Designing a minibinder against RuvA from Mycoplasmopsis maculosa

Target, the Holliday junction DNA helicase RuvA, possibly a single domain of it: MKFYYYGTVYKSKNDKIVLDVYGTGYLLNVINANNFIDKEKQKIYVYELKTGEMYGFKKYYNYLIFKSLLNVKGLQHYRAINILKQTNAFDLCKSIVEENLEKFKLWGLPTSLALKVITNLEKTAIFIIDNYINKNNELNEAQNEAQNEAQKNYNIDFNQPPFNYEE

Starting minibinder, 89 residues: MSDSEDAKSAYRSFMEVKGKKFKERREEYEEGKENGDNEAREKYLRLVKKIYRISRIMLRDLSGSLSEENVEELREFYEEMEDIIEELE

Modelled complex:
């Protein structure tokens, strides 16, 4: 099972990129091509459908919640990506934990599927929220150390996997 | 899976999970109310309001996909939540 590729991104359409990995070009469906840096090497999390269609995500938690949404029986990939085009992984996870059915209706999800999402993804949503908070605390600590030393720069990605994550 | 099967599955899961949690929080509220346990009261009321809100949405959106018996059971649960809110708020 593919997890990520590291390769050169070429923007194609607003919702598609081409990822060149050692001379192989993968056409990936994405939330928004503008989230990627054109013509630069980037780590892209990938999910391949049974049809062979591929989705690419720059941020790990977008990938994780997308994959988790597809585990909900009856929830198709077009519904999952449409939600992520309208909100971010953190706000989506908060809506799951808060059981805010009206938010899911605004994002185009029928009530029966929204209830199944809330029921089935509570643990995943809590995990993402907790790891987002922990990443933010690490950034604050790094910035405080950098101010004291006057030389350090930190680049913390709030959507990178934790060191010791489990699937 | 049909829309009707999705609705039935969502209904069963909601009633099982929330029904059990409701009974647990009611017991905690009843045990704590003689001692003025405001935390148990607030937790109970929060759950009741959540169930009320979700039940209303399910009645609005899923009634056409559920049996008459299930709709009536859901309505009774919804009305019970309403009564508790009126009593405690």
């Amino acid at each position: 099972m593919k997890f990520y590729y590291y390769g050169t991104v070429y923007k194609s359409k607003n919702d598609k990129i081409v990822l060149d990995v050692y001379g192989t070009g993968y056409l990936l469906n994405v939330i928004n091509a503008n989230n990627f840096i054109d013509k630069e090497k980037q780590k892209i999390y990938v999910y391949e459908l049974k049809t062979g269609e591929m989705y690419g995500f720059k941020k790990y938690y977008n990938y994780l919640i997308f994959k988790s949404l597809l585990n909900v029986k009856g929830l198709q990939h077009y519904r999952a990506i449409n939600i992520l085009k309208q909100t971010n992984a953190f706000d989506l996870c908060k809506s799951i934990v808060e059981e805010n059915l009206e938010k899911f209706k605004l994002w185009g999800l029928p009530t029966s599927l929204a209830l199944k999402v809330i029921t089935n993804l509570e643990k995943t949503a809590i995990f993402i929220i907790d790891n987002y908070i922990n990443k933010n605390n690490e950034l604050n600590e790094a910035q405080n150390e950098a101010q004291n030393e006057a030389q350090k720069n930190y680049n913390i990605d709030f959507n990178q996997p934790p060191f010791n994550y489990e699937e | 899976m049909s829309d009707s099967e999705d609705a039935k599955s969502a209904y069963r899961s909601f009633m099982e999970v929330k029904g059990k949690k409701f009974k647990e929080r009611r017991e905690e509220y009843e045990e704590g109310k003689e001692n003025g346990d405001n935390e148990a009261r607030e937790k109970y009321l929060r759950l009741v309001k959540k169930i009320y809100r979700i039940s209303r949405i399910m009645l609005r959106d899923l009634s056409g996909s559920l049996s008459e018996e299930n709709v009536e059971e859901l309505r009774e649960f919804y009305e019970e939540m309403e009564d508790i809110i009126e009593e405690l708020e």

The site is a mostly helical patch of the target, with the hydrophobic L101 and L115 among polar and charged neighbors. The binder meets it with two helices. On the first, D6 pairs with target K116, A10 rests against target S112 and L115, and K18 pairs with target E99. On the second, I54, I57, M58 and L62 lie across target L101, L115, T111 and S112, with R53, R60 and D61 adding polar contacts.

Nothing here has been tested at the bench: the structures and all effects on binding are a model's predictions. We compare each variant with the parent, meaning the best design so far, and its substitutions carry forward only if it becomes the new parent.

1. We begin with S63G, on the binder's second helix, where the serine has no lasting contact with the target. The variant ranks level with the parent, which stays. Glycine makes no contact either, and any cost of its flexibility to the helix does not show.

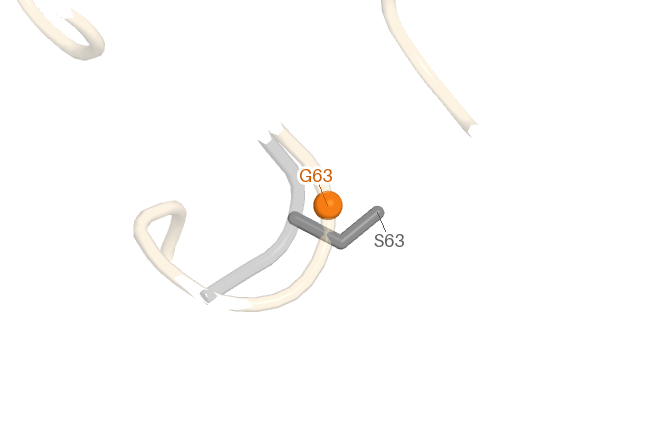
S63G, with no target residue near enough to draw; in close-ups the old side chain is gray, the new one orange and target residues blue. Each close-up shows one of several predicted models, with close polar atoms joined by dashes; a bond that most other predictions lack is treated as absent in the text.

2. K18A shortens the first-helix lysine that forms a salt bridge with target E99. This variant ranks lower, and the model cannot place it on the target with confidence. Alanine has neither the charge nor the reach to meet E99, so the likely reason is that this ion pair helps hold the first helix in position.

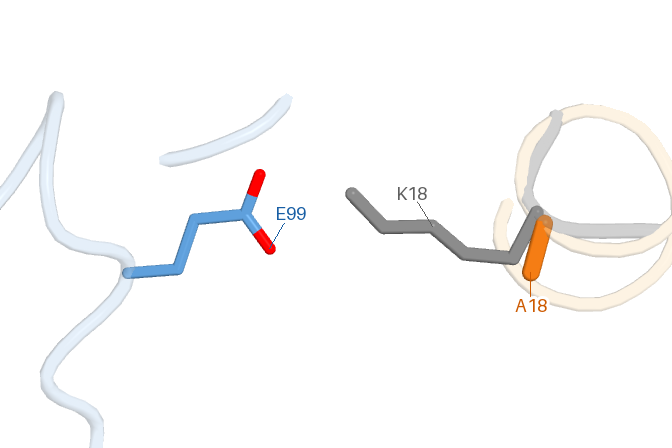
K18A beside target E99.

3. A10T+I54R changes both helices. Binder A10 sits against target S112 and L115, and I54 against target E99 and L101. The pair ranks far lower, with no reliable binding arrangement. Threonine may crowd a space suited to alanine, or arginine may bring charge into a hydrophobic contact. We cannot divide the blame between them.

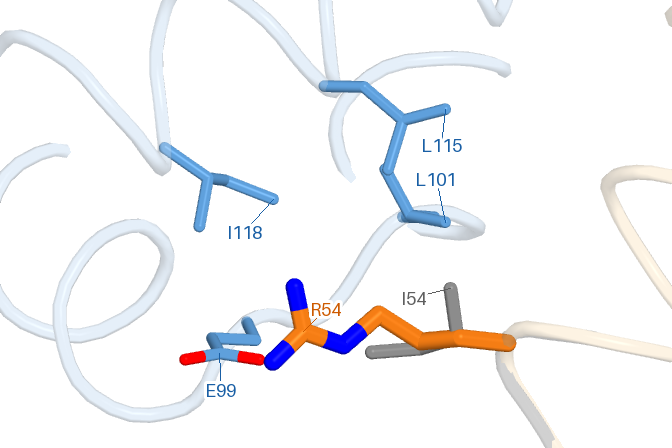
I54R among target E99, L101, L115 and I118.

4. Next comes F14W+K21R, on the first helix, where neither original residue holds a steady contact with the target. The variant ranks far higher and becomes the parent. W14 lies against target L115, R21 forms a salt bridge with target E122, and binder A10 now also touches target K116. The larger ring plausibly covers hydrophobic surface that phenylalanine misses, while arginine's broad charged tip may meet the glutamate more readily than lysine's. The credit belongs to the pair.

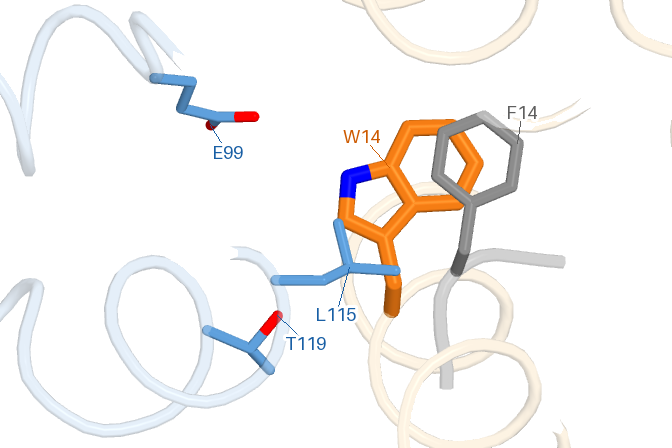
F14W with target E99, L115 and T119.

5. R21M+L62R replaces the arginine paired with target E122 and the second-helix leucine resting on target T111 and S112. It ranks far below the parent, and its placement is uncertain. Methionine cannot form a salt bridge, and arginine puts a long, charged chain where a compact hydrophobic one fits. Either could account for the drop.

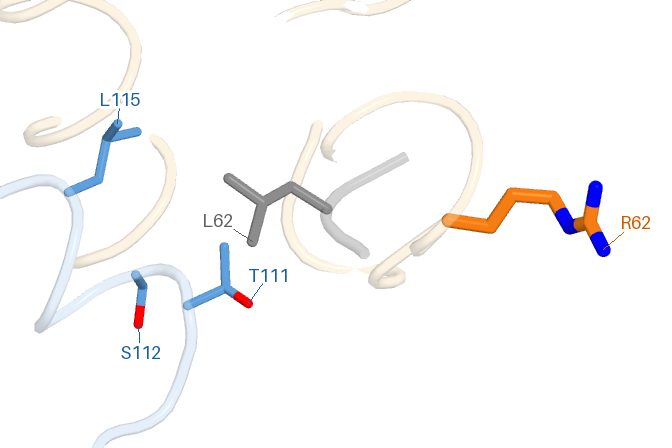
L62R near target T111, S112 and L115.

6. D61Y acts on a second-helix aspartate that touches target T111 and hydrogen-bonds to it. The ranking falls steeply. The binder adopts a different pose, with Y61 against target N100, L101 and E102. The ring probably cannot be accommodated where the short aspartate meets T111, and its new contacts evidently do not make up for the original arrangement.

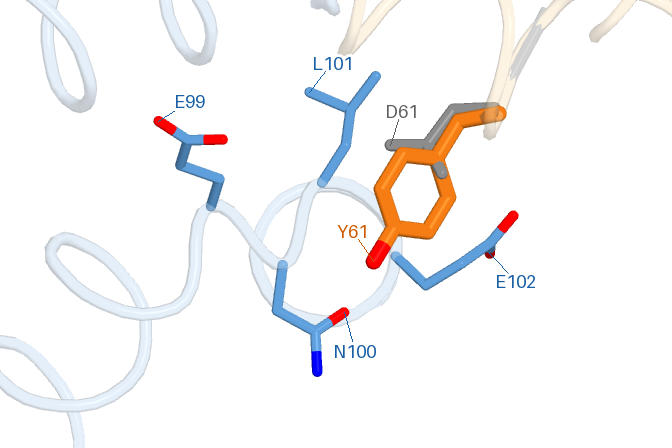
D61Y with target E99, N100, L101 and E102.

7. In S9A+R21E, both on the first helix, the serine only grazes target K116, while the arginine is the partner of target E122. This one ranks lower. Neither A9 nor E21 keeps a steady contact. Reversing the charge opposite E122 seems the likelier cause, since the serine has little contact to lose, but neither change is tested alone.

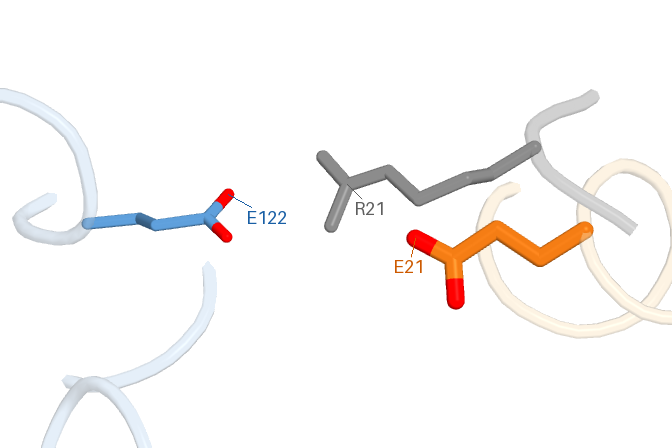
R21E opposite target E122.

8. S13Q lengthens a first-helix residue that just brushes target T119 and N120. The variant ranks higher and takes over as parent. Q13 makes a hydrogen bond to N120. With a single substitution the reading is fairly direct: glutamine stays polar, and its amide apparently spans a gap that serine is too short to bridge.

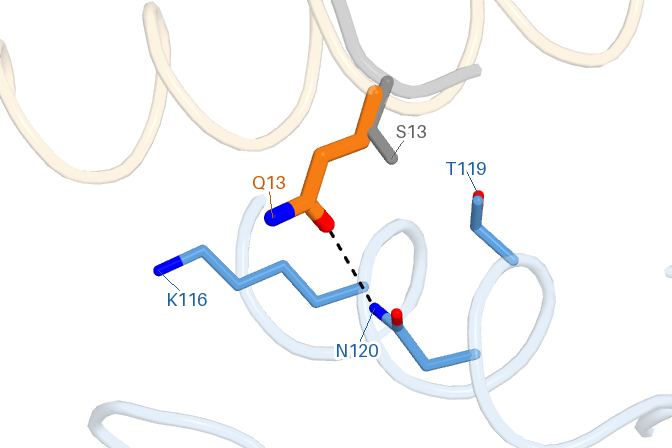
S13Q with target K116, T119 and N120.

9. Now take S9R+R21E. Again, binder S9 is at the fringe of target K116 and R21 is paired with target E122. The result ranks far lower. R9 lies near target K73 and K116, and E21 near E122, so both face their own charge. Repulsion is the natural inference. Binder Q13 gains contact with target T119 and D61 pairs with target K105, but these do not compensate.

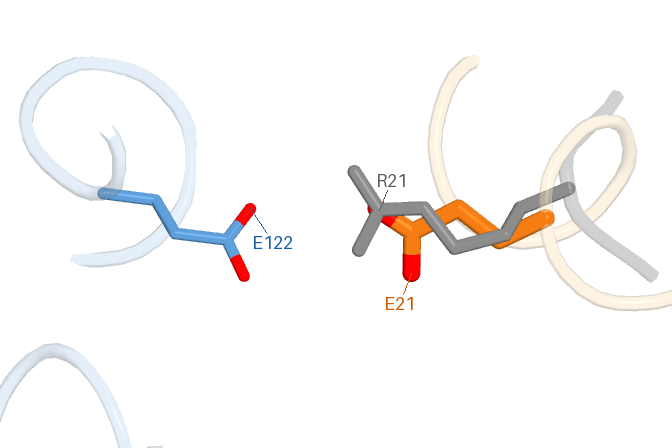
R21E alongside target E122.

10. D6E+S9E alters the early turns of the first helix, where D6 has a salt bridge to target K116 and S9 skims the same lysine. It ranks higher, and we have a new parent. E6 keeps the salt bridge and also reaches target L113, while E9 lies along K116 and forms its own salt bridge to it. Glutamate seems to suit this positive patch in both charge and length, though we cannot say which substitution matters more.

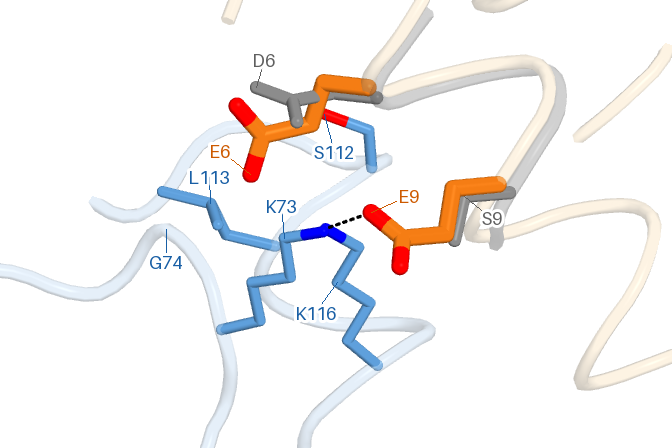
D6E+S9E with target K73, G74, S112, L113 and K116.

11. E6I+L62E exchanges chemistry at two contacts: E6 touches target L113 and pairs with K116, and L62 covers target T111 and S112. The variant ranks much lower, and the model settles on no dependable pose. Isoleucine gives up the ion pair, while glutamate may be costly to shield from water in the leucine's place. Both could contribute.

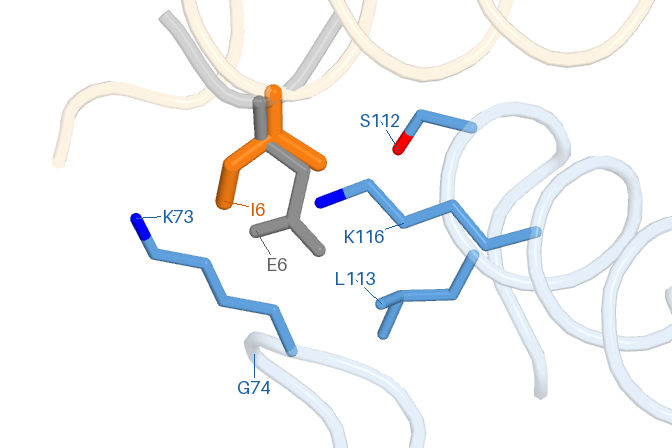
E6I with target K73, G74, S112, L113 and K116.

12. M1Q+K43R changes the binder's first residue, which leans on target K73, and a second-helix lysine with no regular target contact. The ranking is essentially unchanged, so the parent stays. Q1 only skims K73, R43 stays clear of the target, and binder E6 adds close contact with target K116. The methionine's contact appears to be worth little.

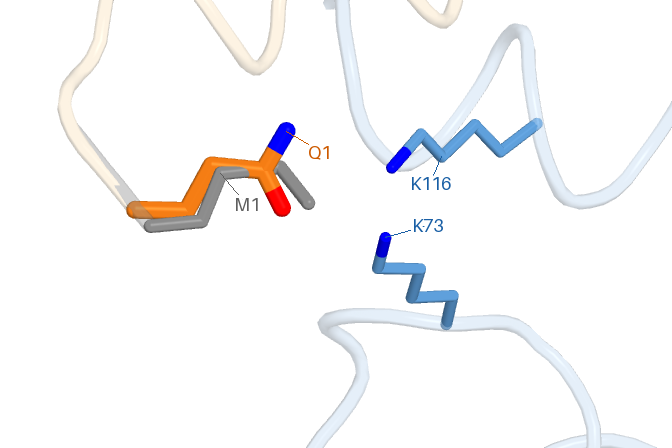
M1Q near target K73 and K116.

13. M1Q+E24R combines the same change beside target K73 with a charge reversal at first-helix E24, which does not engage the target. It ranks about even with the parent and is not kept. Neither new residue holds a contact, and E6 again draws against target K116. Charge at position 24 probably matters little because it has no partner across the interface.

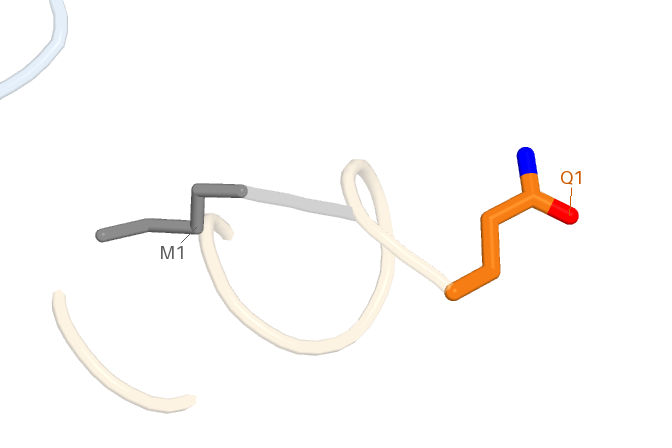
M1Q, with no target residue close enough to show.

14. With E6D+A7E, we shorten the glutamate that meets target L113 and K116, and enlarge its neighbor, an alanine in faint contact with target S112. This ranks far lower. D6 retains the salt bridge but loses L113, E7 presses against S112, and binder L62 loses its own contact with S112. Earlier parents accommodate D6, so one suspects that E7 is crowding the leucine out, although the shorter acid may share the blame.

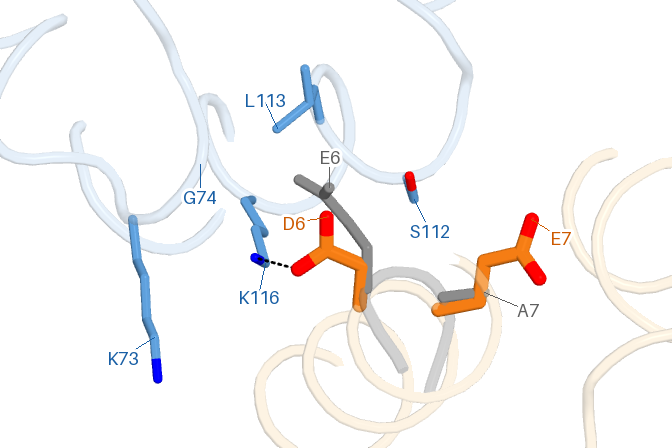
E6D+A7E with target K73, G74, S112, L113 and K116.

15. E24R+R25F changes adjacent first-helix residues, neither in sustained contact with the target. The variant ranks alongside the parent, which remains. R24 and F25 find no partner either, presumably because this stretch of helix lies outside the site.

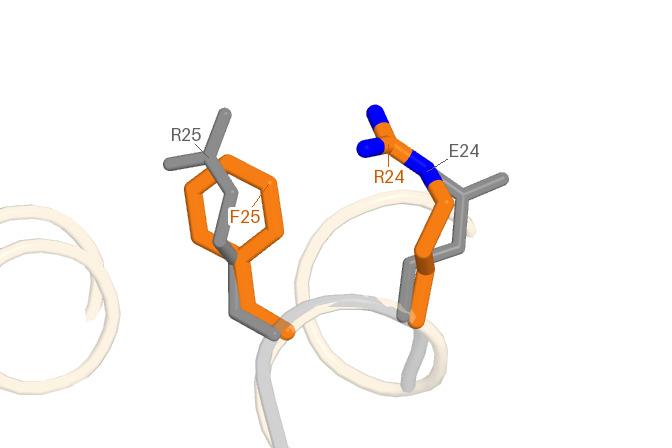
E24R+R25F, with no target residue within drawing distance.

16. V17Y+L62T replaces a first-helix valine lying against target T119, along with the leucine over target T111 and S112. It ranks far beneath the parent. Y17 keeps T119 and adds contact with target E122, including a hydrogen bond, while T62 touches T111 but no longer S112. The smaller, more polar threonine may cost more than the tyrosine gains, or the ring itself may fit poorly despite its contacts.

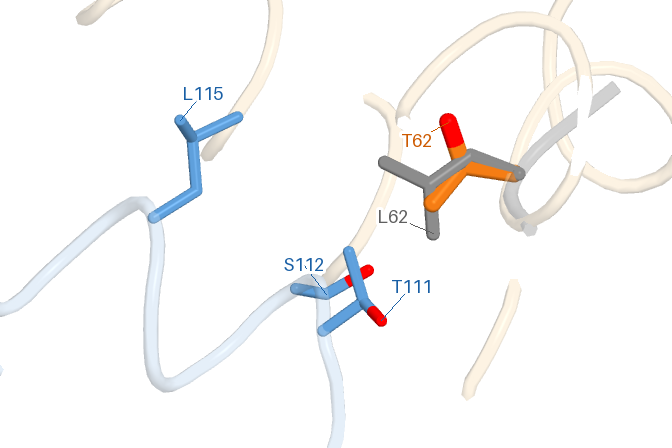
L62T with target T111, S112 and L115.

17. K18Y puts an aromatic side chain in place of the lysine paired with target E99. The variant ranks lower. Y18 rests against E99 and hydrogen-bonds to it, while binder K50 loses its hydrogen bond to the backbone of target V97. Taken with K18A, this suggests that the position needs the positive charge, and that a neutral hydrogen bond is an incomplete replacement.

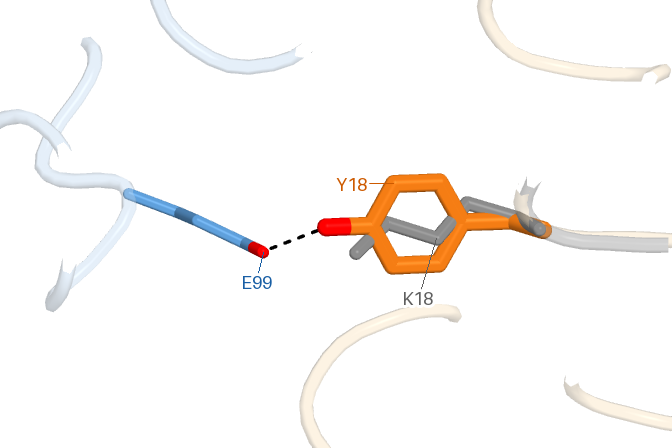
K18Y beside target E99.

18. M1Q, on its own, replaces the terminal methionine that touches target K73. The ranking hardly moves, and the parent is retained. Q1 makes only glancing contact with target K73 and K116. As in the paired variants, this probably flexible end seems to contribute little.

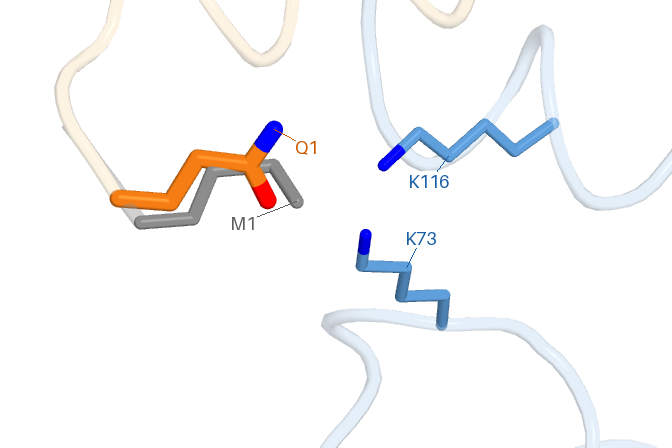
M1Q with target K73 and K116.

The best design overall is variant 10, carrying D6E+S9E+S13Q+F14W+K21R, all on the first helix. It ranks far higher than the start, and its interface is predicted with confidence.

Final minibinder: MSDSEEAKEAYRQWMEVKGKRFKERREEYEEGKENGDNEAREKYLRLVKKIYRISRIMLRDLSGSLSEENVEELREFYEEMEDIIEELE

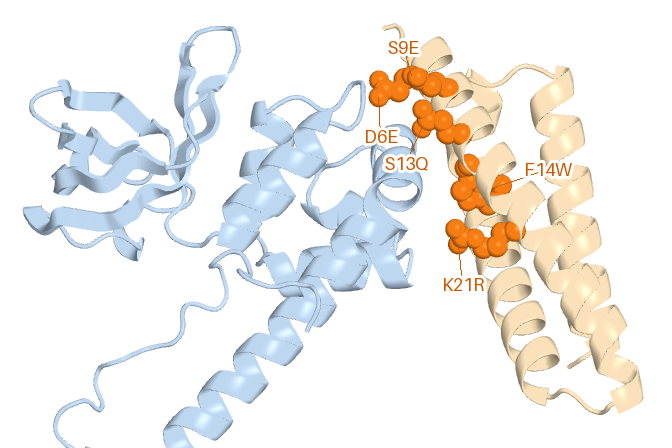
The final complex, with the target pale blue, the binder pale orange and the side chains that differ from the start as orange spheres.

So what does this target want? Along the binder's first helix, the predictions favor matched charges: glutamates at 6 and 9 for target K116, lysine at 18 for target E99, and arginine at 21 for target E122. Between them they favor glutamine at 13 to reach target N120 and tryptophan at 14 over target L115. The small A7 and A10 and the compact V17 are best kept, though their replacements are tested only in pairs.

On the second helix, the predictions favor keeping the short D61 at target T111 and the hydrophobic I54 and L62. L62 is never changed alone, but every variant that makes it charged or polar ranks far lower. I57 and M58 complete the hydrophobic face, and K50, R53 and R60 add polar contacts, all untested. Binder positions 1, 24, 25, 43 and 63 tolerate the substitutions tried. What the predictions advise against is facing a target charge with a like one, trading a salt bridge for a neutral contact, and adding bulk where a small residue already fits.